Target, a peptidyl-prolyl cis-trans isomerase: MRRLAFVASIIGAIMSMDTSGAAAADPENTLYMDLASGRVVIDLRPDLAPKHVARIKELTREGFYNGVVFHRVIEGFMAQTGDPTGTGRGGSGQKIDAEFSNTNYGRGTVGMARSQSPNSGDSQFFICFKDCSFLNGQYTVWAQVSEGMELVDGIKRGEPPSDPDQIVKMQVAADAK

Starting design, a 63-residue minibinder: SLRELLMEFFKELLGGSGDDDEDFEEISSKDIINQIKKMNEKQLYNMRETFKDPFEEFLKKLQ

The predicted pose of the binder on its target:
Amino acid sequence: MRRLAFVASIIGAIMSMDTSGAAAADPENTLYMDLASGRVVIDLRPDLAPKHVARIKELTREGFYNGVVFHRVIEGFMAQTGDPTGTGRGGSGQKIDAEFSNTNYGRGTVGMARSQSPNSGDSQFFICFKDCSFLNGQYTVWAQVSEGMELVDGIKRGEPPSDPDQIVKMQVAADAK
Amino acid sequence: SLRELLMEFFKELLGGSGDDDEDFEEISSKDIINQIKKMNEKQLYNMRETFKDPFEEFLKKLQ
């Protein structure tokens, strides 16, 4: 089967409108989280959590998140990842002080996992499937999913899932070609 | 009461490793339970709806 007609049909009127991987509006503050199912686009919020954003970008650029599984995914709640060991006990070894805000946790809001100490966030994070407003003021919000939330919806559930999904590649958009 | 049931539900849902596991990075059941204690009725019903299916399964276990 050939798609040659597809190429011809986009030359004229709308070619400039459908450029997959088009430059992000703010590429230094955009993450691409590639799942096997496709690309999730995450808008960083350095205005809310500058230290968290800086650290996440640093870890991303080191390849820290590549191949990391979603080890704790609770139906109707959130998908959690960012531990290279996949156990929930691991991280980068560098803790980040809390950057709590009054930002509401909604669908696609990205927050930082932590132990009981507020200043214990490391590299693990979670993405809310739905309203997580009961977390407001208790966990640092550092980003928001802006595209591909339906791909996040498809992440296998479990604690841990029996065959967990993984971050195939995490990339700051400014670094993408 | 809905408040008490939600508190027990989240203890079961989030307390799988136990409250004493300081190395486990998670969303703490203790913090969520403390929030539930402070919620008004609208917030409690919103929380019930957010977790509708697993909460209903939890209620069946209490039977």

The site on the target includes the nonpolar strand residues I74, F77, M78 and F126, along with F134 and L135 on a helix. It also offers polar and charged groups, among them R72, Q80, R89, R114, Q116, D131 and Y139.

All structures and outcomes here are computed predictions, and none has been checked by experiment. Each variant is compared with the parent sequence, meaning the best design so far, and replaces it only if predicted to do better. Mutations are always in the binder, and the residues they touch are the target's.

## Variant 1: positions 25 and 26

Two loop residues change, E to P at position 25 and E to R at position 26. Neither glutamate has assignable contacts, because the starting design cannot be placed reliably on the target. The pair is predicted to improve binding and is kept. Binder P25 rests against target A113, R114 and Q124 and hydrogen-bonds to Q80 through its backbone, while binder R26 pairs backbones with target R114. Proline may help by stiffening the loop, though either mutation could be responsible.

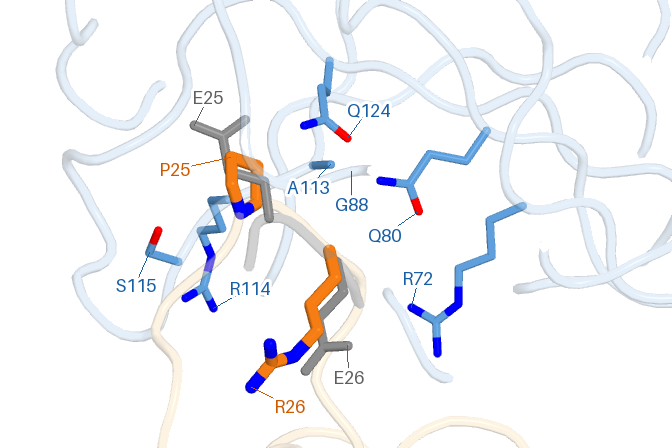
E to P at position 25 and E to R at position 26, with old side chains gray, new ones orange, and target residues including Q80, A113 and R114 blue. These views use one predicted model apiece and draw its polar contacts as dashes; a bond that most other predictions lack is treated as absent in the text.

## Variant 2: position 32

I to E at position 32 replaces a helix 2 residue lying against target F134 and L135. This variant is expected to be a much weaker binder. It has no dependable placement, probably because burying a charge against nonpolar side chains is costly.

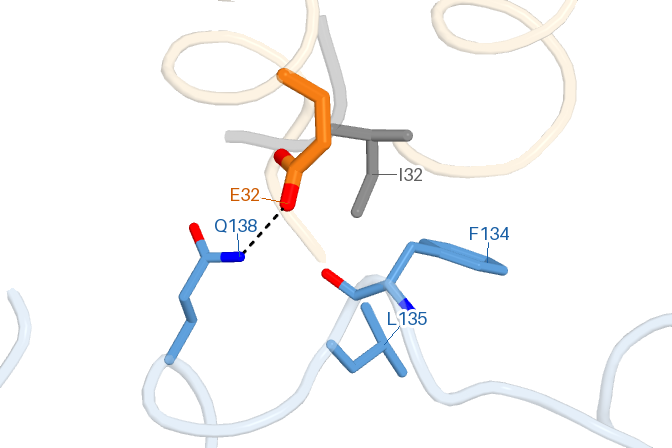
I to E at position 32, with target F134, L135 and Q138.

## Variant 3: positions 24 and 54

F to E at position 24 alters a loop residue touching target R89, and P to K at position 54 alters a helix 3 residue grazing E75. Together they are predicted to boost binding, and both carry forward. The glutamate meets target G88 and R89, and the lysine lies against E75. Each now sits near an opposite charge, a plausible benefit even without a modelled salt bridge.

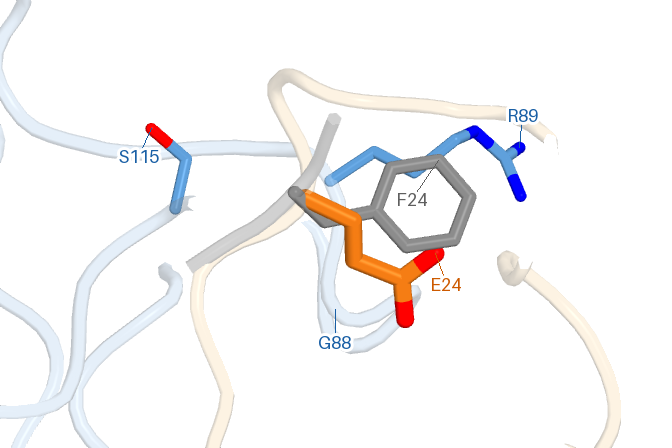
F to E at position 24, with target G88, R89 and S115.

## Variant 4: positions 13 and 27

L to F at position 13 accompanies I to Y at position 27. The leucine, in helix 1, touches target I74, while the loop isoleucine nestles among F77, M78, F126, L135 and Y139. The combination is predicted to impair binding severely. No reliable complex forms, suggesting that at least one aromatic ring is too bulky for its site.

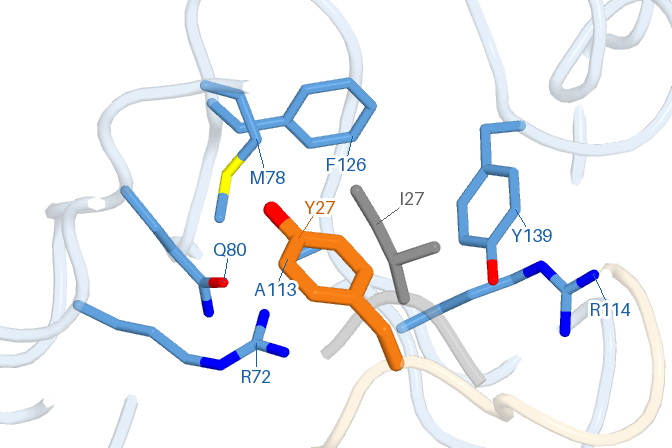
I to Y at position 27, with target M78, F126 and Y139.

## Variant 5: position 47

M to S at position 47 shortens a helix 3 side chain that leans on target F134. The result is expected to be a weaker binder. Serine hardly reaches the ring, so the likely cost is lost nonpolar contact. New hydrogen bonds from helix 2 to target N136 and Q138 apparently do not compensate.

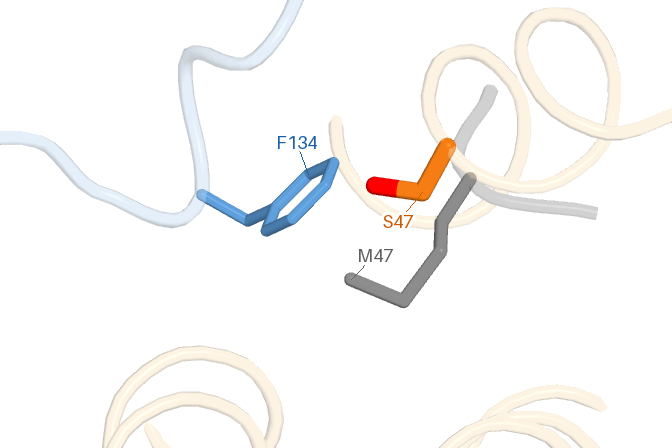
M to S at position 47, with target F134.

## Variant 6: position 35

In helix 2, Q to I at position 35 replaces a residue resting on target Q138. This mutation is predicted to improve binding and joins the parent sequence. Isoleucine keeps that contact, and binder S28 gains a hydrogen bond to target Q116. A nonpolar side chain may better suit this spot near target F134.

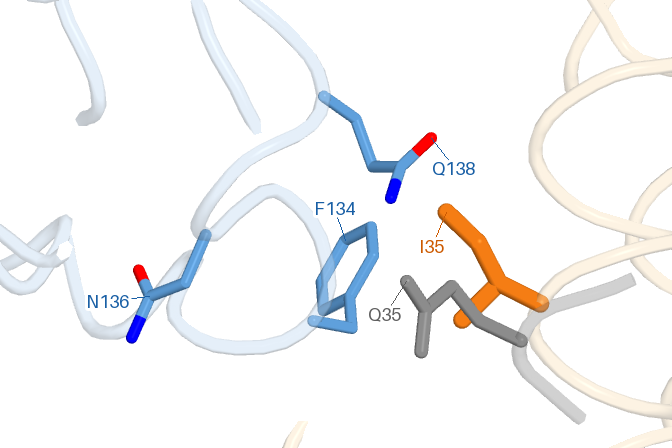
Q to I at position 35, with target F134, N136 and Q138.

## Variant 7: position 51

F to L at position 51 removes a helix 3 ring that contacts target F77 and F134. It is predicted to diminish binding. Leucine retains only F134, so the larger ring seems necessary to span the two aromatics.

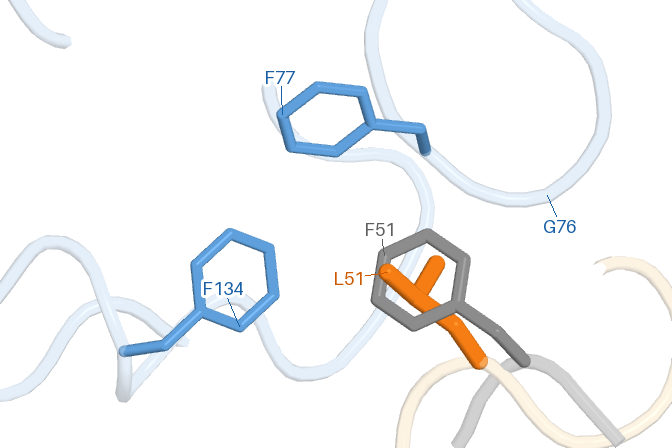
F to L at position 51, with target G76, F77 and F134.

## Variant 8: positions 26 and 28

The loop receives R to F at position 26 and S to A at position 28. The arginine lies against target R72 despite their like charges and pairs backbones with R114. The serine hydrogen-bonds to Q116 and, through its backbone, to Y139. A far weaker binder is expected. With no trustworthy placement to inspect, the cause could be the added ring, the lost hydroxyl or both.

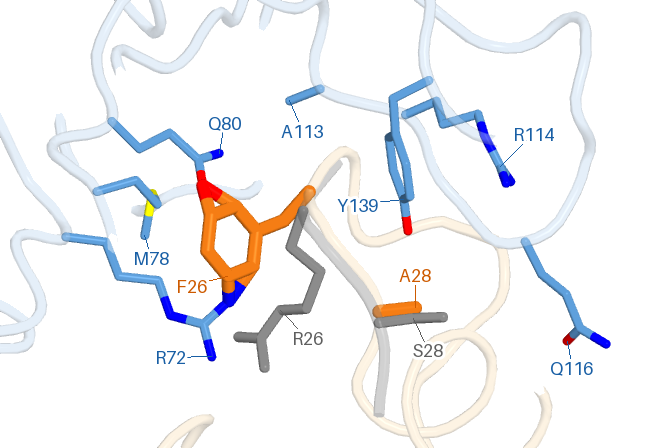
R to F at position 26 and S to A at position 28, with target R72, R114, Q116 and Y139.

## Variant 9: positions 25 and 27

P to Y at position 25 is combined with I to Y at position 27. The proline sits against target A113, R114 and Q124, and the isoleucine occupies the pocket around F126. These mutations are predicted to diminish binding sharply. The binder again cannot be placed reliably. Tyrosine at position 27 is a suspect shared with variant 4, although neither variant isolates it.

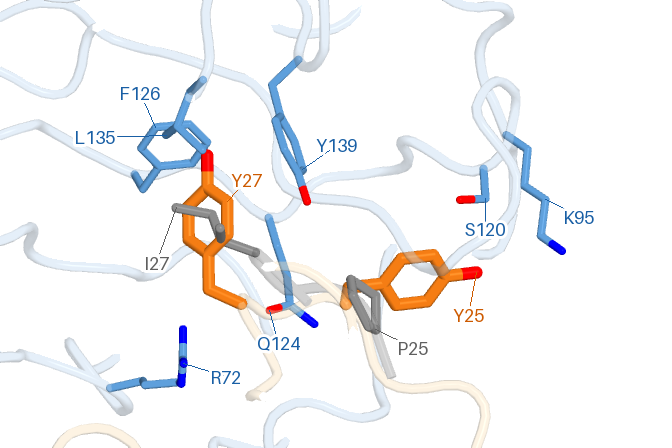
P to Y at position 25 and I to Y at position 27, with target Q124, F126, L135 and Y139.

## Variant 10: position 10

F to L at position 10 changes a helix 1 residue in contact with target F134. The mutation is predicted to impair binding. Leucine makes no lasting contact with the target, presumably because it lacks phenylalanine's reach.

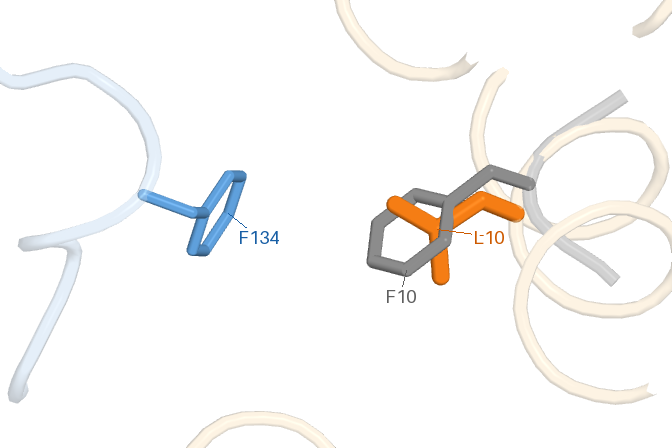
F to L at position 10, with target F134.

## Variant 11: positions 13 and 35

L to I at position 13 and I to V at position 35 affect residues touching target I74 and Q138, respectively. This design is expected to be a weaker binder. The new isoleucine only brushes R72, I74 and E159, and the valine only brushes F134 and Q138. Moving a branch or removing a methyl group may be enough to loosen the fit.

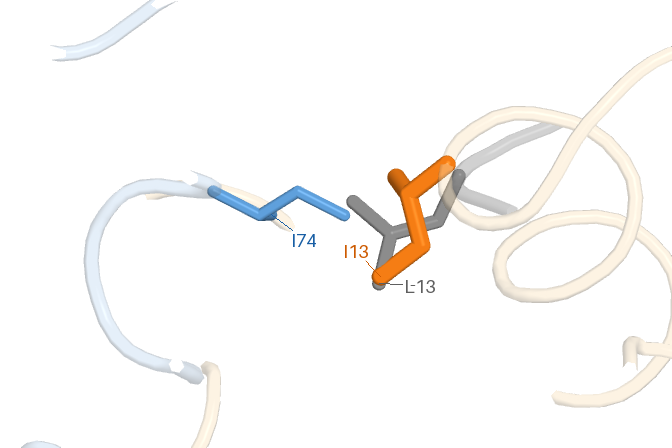
L to I at position 13, with target I74.

## Variant 12: positions 14 and 21

Here L to V at position 14 comes with D to A at position 21. The helix 1 leucine touches target F77 and hydrogen-bonds to R72 through its backbone, while the loop aspartate skims R89. The pair is predicted to diminish binding. Valine keeps leucine's contacts and adds I74, whereas alanine has no consistent partner. Lost attraction to R89 or valine's lower helix propensity could be at fault, but the contacts do not settle it.

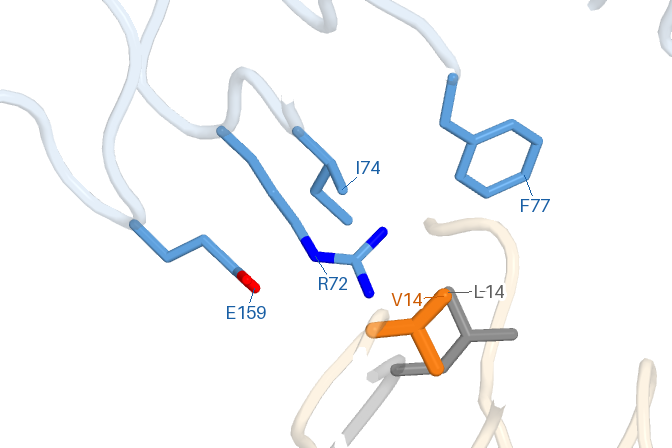
L to V at position 14, with target R72, I74 and F77.

## Variant 13: positions 10 and 26

F to M at position 10 replaces a ring on target F134, and R to W at position 26 replaces the residue engaging R72 and R114. Together they are predicted to impair binding. Methionine still reaches F134, but the binder shifts. Tryptophan settles against target A113, R114, S115, D122 and Q124 and takes over the backbone hydrogen bond to Q80, apparently displacing binder P25.

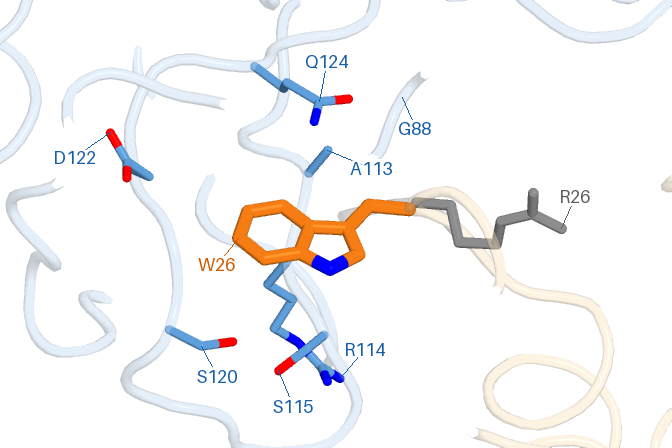
R to W at position 26, with target A113, R114, S115 and D122.

## Variant 14: position 26

R to W at position 26 now appears alone, again replacing the arginine beside target R72 and R114. It too is expected to give a weaker binder. The shift recurs: tryptophan's backbone bonds to target Q80 and G88, and binder E24 leaves target G88 and R89. This mutation therefore suffices to rearrange the modelled loop, perhaps because its ring competes for the proline's site.

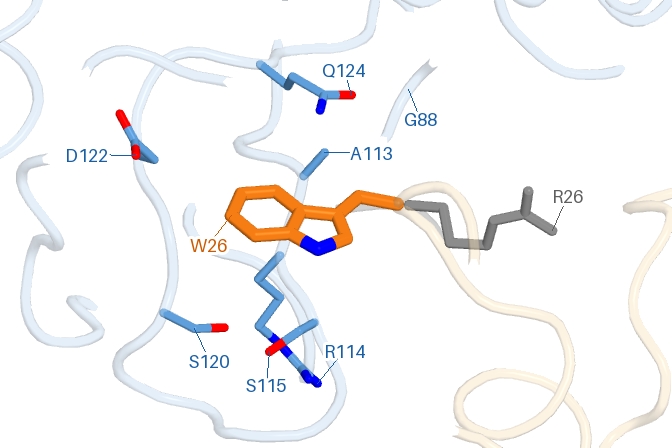
R to W at position 26, with target G88, A113, R114 and D122.

## Variant 15: position 46

N to K at position 46 changes a helix 3 residue with no persistent target contact. It is predicted to boost binding and is retained. Lysine forms a salt bridge with target D131 and a hydrogen bond to S133. Its length and positive charge probably let it engage groups that asparagine misses.

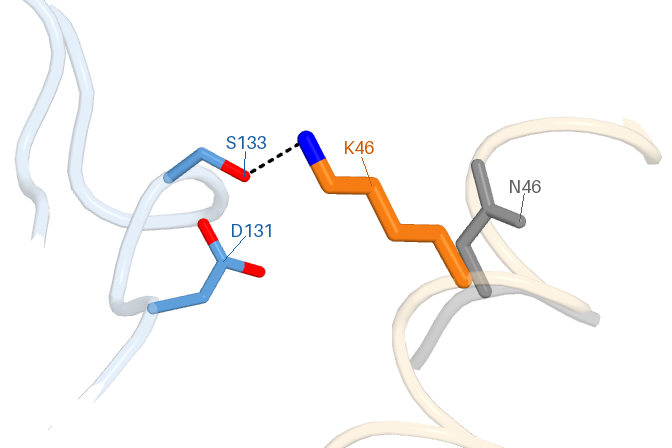
N to K at position 46, with target D131 and S133.

## Variant 16: position 35

I to N at position 35 replaces a side chain that, in the current parent sequence, touches target F134 as well as Q138. The variant is expected to be a much weaker binder. Asparagine hydrogen-bonds to Q138 and the F134 backbone but gives up the packing against F134. Those bonds may merely replace bonds to water, leaving the nonpolar loss uncompensated.

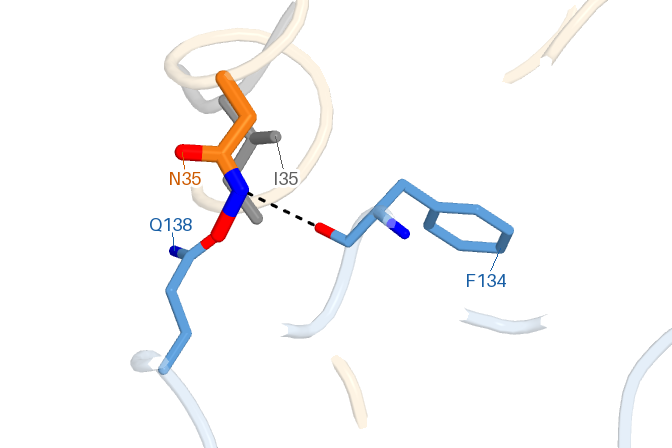
I to N at position 35, with target F134 and Q138.

## Variant 17: positions 22 and 32

E to P at position 22 alters a loop residue against target Q116, and I to V at position 32 trims one against F134. The pair is predicted to improve binding, and both enter the parent sequence. Both contacts persist, and proline adds a backbone-to-backbone hydrogen bond with Q116. A stiffer loop is a reasonable explanation, although valine's share is unknown.

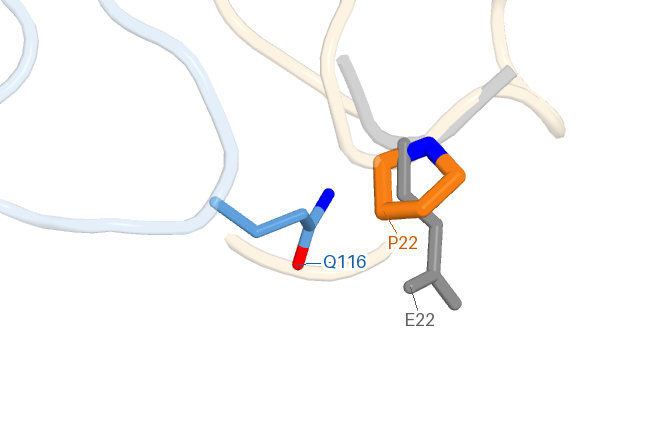
E to P at position 22, with target Q116.

## Variant 18: positions 32 and 35

V to A at position 32 accompanies I to K at position 35. Both old residues touch target F134, and the isoleucine also meets Q138. These mutations are predicted to impair binding greatly. Both new residues still reach F134, and lysine bonds to the target N136 backbone, but binder K46 and T50 lose hydrogen bonds to target S133 and D131. Less bulk and a new charge beside F134 may unsettle the helices.

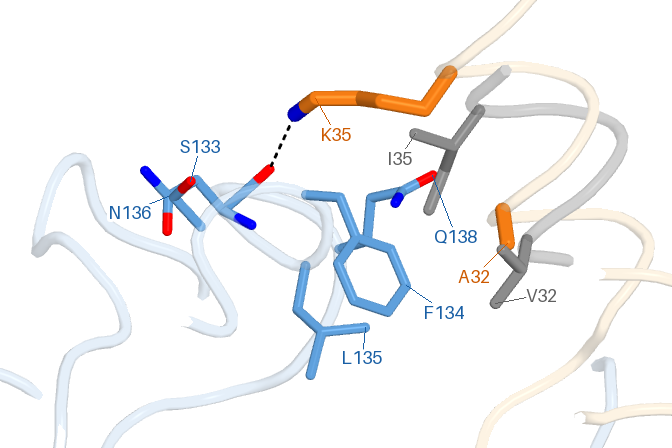
V to A at position 32 and I to K at position 35, with target F134, N136 and Q138.

## Variant 19: positions 25 and 39

P to A at position 25 changes the residue against target A113, R114 and Q124, and M to F at position 39 changes a loop residue on F134. A weaker binder is expected. Those contacts survive, but binder P22 trades its backbone bond with target Q116 for one to S115, and binder E24 leaves target R89. New bonds also form, so the contacts give no clear explanation, though a more flexible loop is one possibility.

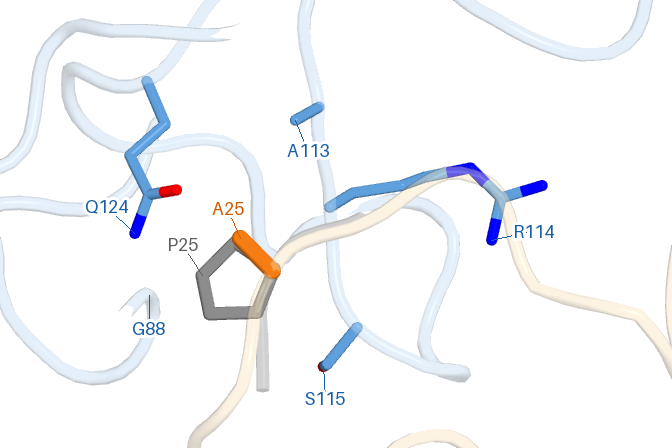
P to A at position 25, with target G88, A113, R114 and Q124.

## The resulting design

The best design is variant 17, which carries forward the mutations of variants 1, 3, 6 and 15. It has a confidently modelled interface and is expected to be a much stronger binder than the start.

Its sequence: SLRELLMEFFKELLGGSGDDDPDEPRISSKDVINIIKKMNEKQLYKMRETFKDKFEEFLKKLQ

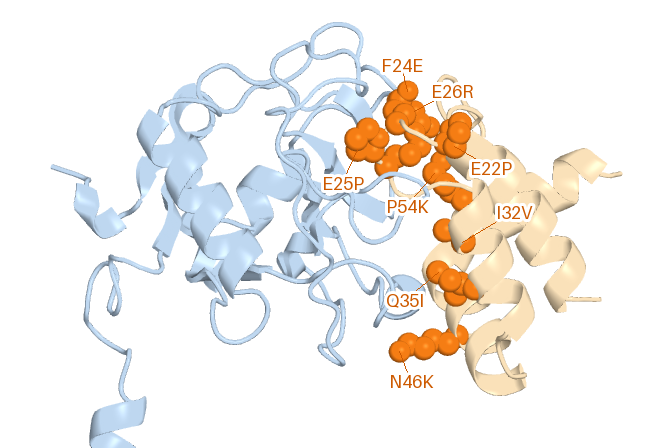
The whole final complex, with the target pale blue, the binder pale orange, and side chains that differ from the start as orange spheres.

The predictions favor a binder loop that hydrogen-bonds through its backbone to target R72, Q80, R114 and Q116 while seating binder I27 in the nonpolar pocket. The preferred loop has proline at positions 22 and 25 and arginine at 26. Every variant introducing an aromatic residue at 25, 26 or 27 fares worse, although only tryptophan at 26 is tested alone.

They also favor nonpolar cover around target F134, supplied by binder F10, V32, I35, M39, M47 and F51, with binder L13 and L14 against target I74 and F77. Phenylalanine is preferred to leucine at positions 10 and 51, and polar or charged replacements at 32, 35 and 47 are best avoided, even when they add hydrogen bonds.

Around these nonpolar contacts, the predictions favor complementary charges. The clearest case is binder K46 with target D131, while binder E24 near target R89 and binder K54 near target E75 are supported only as a pair.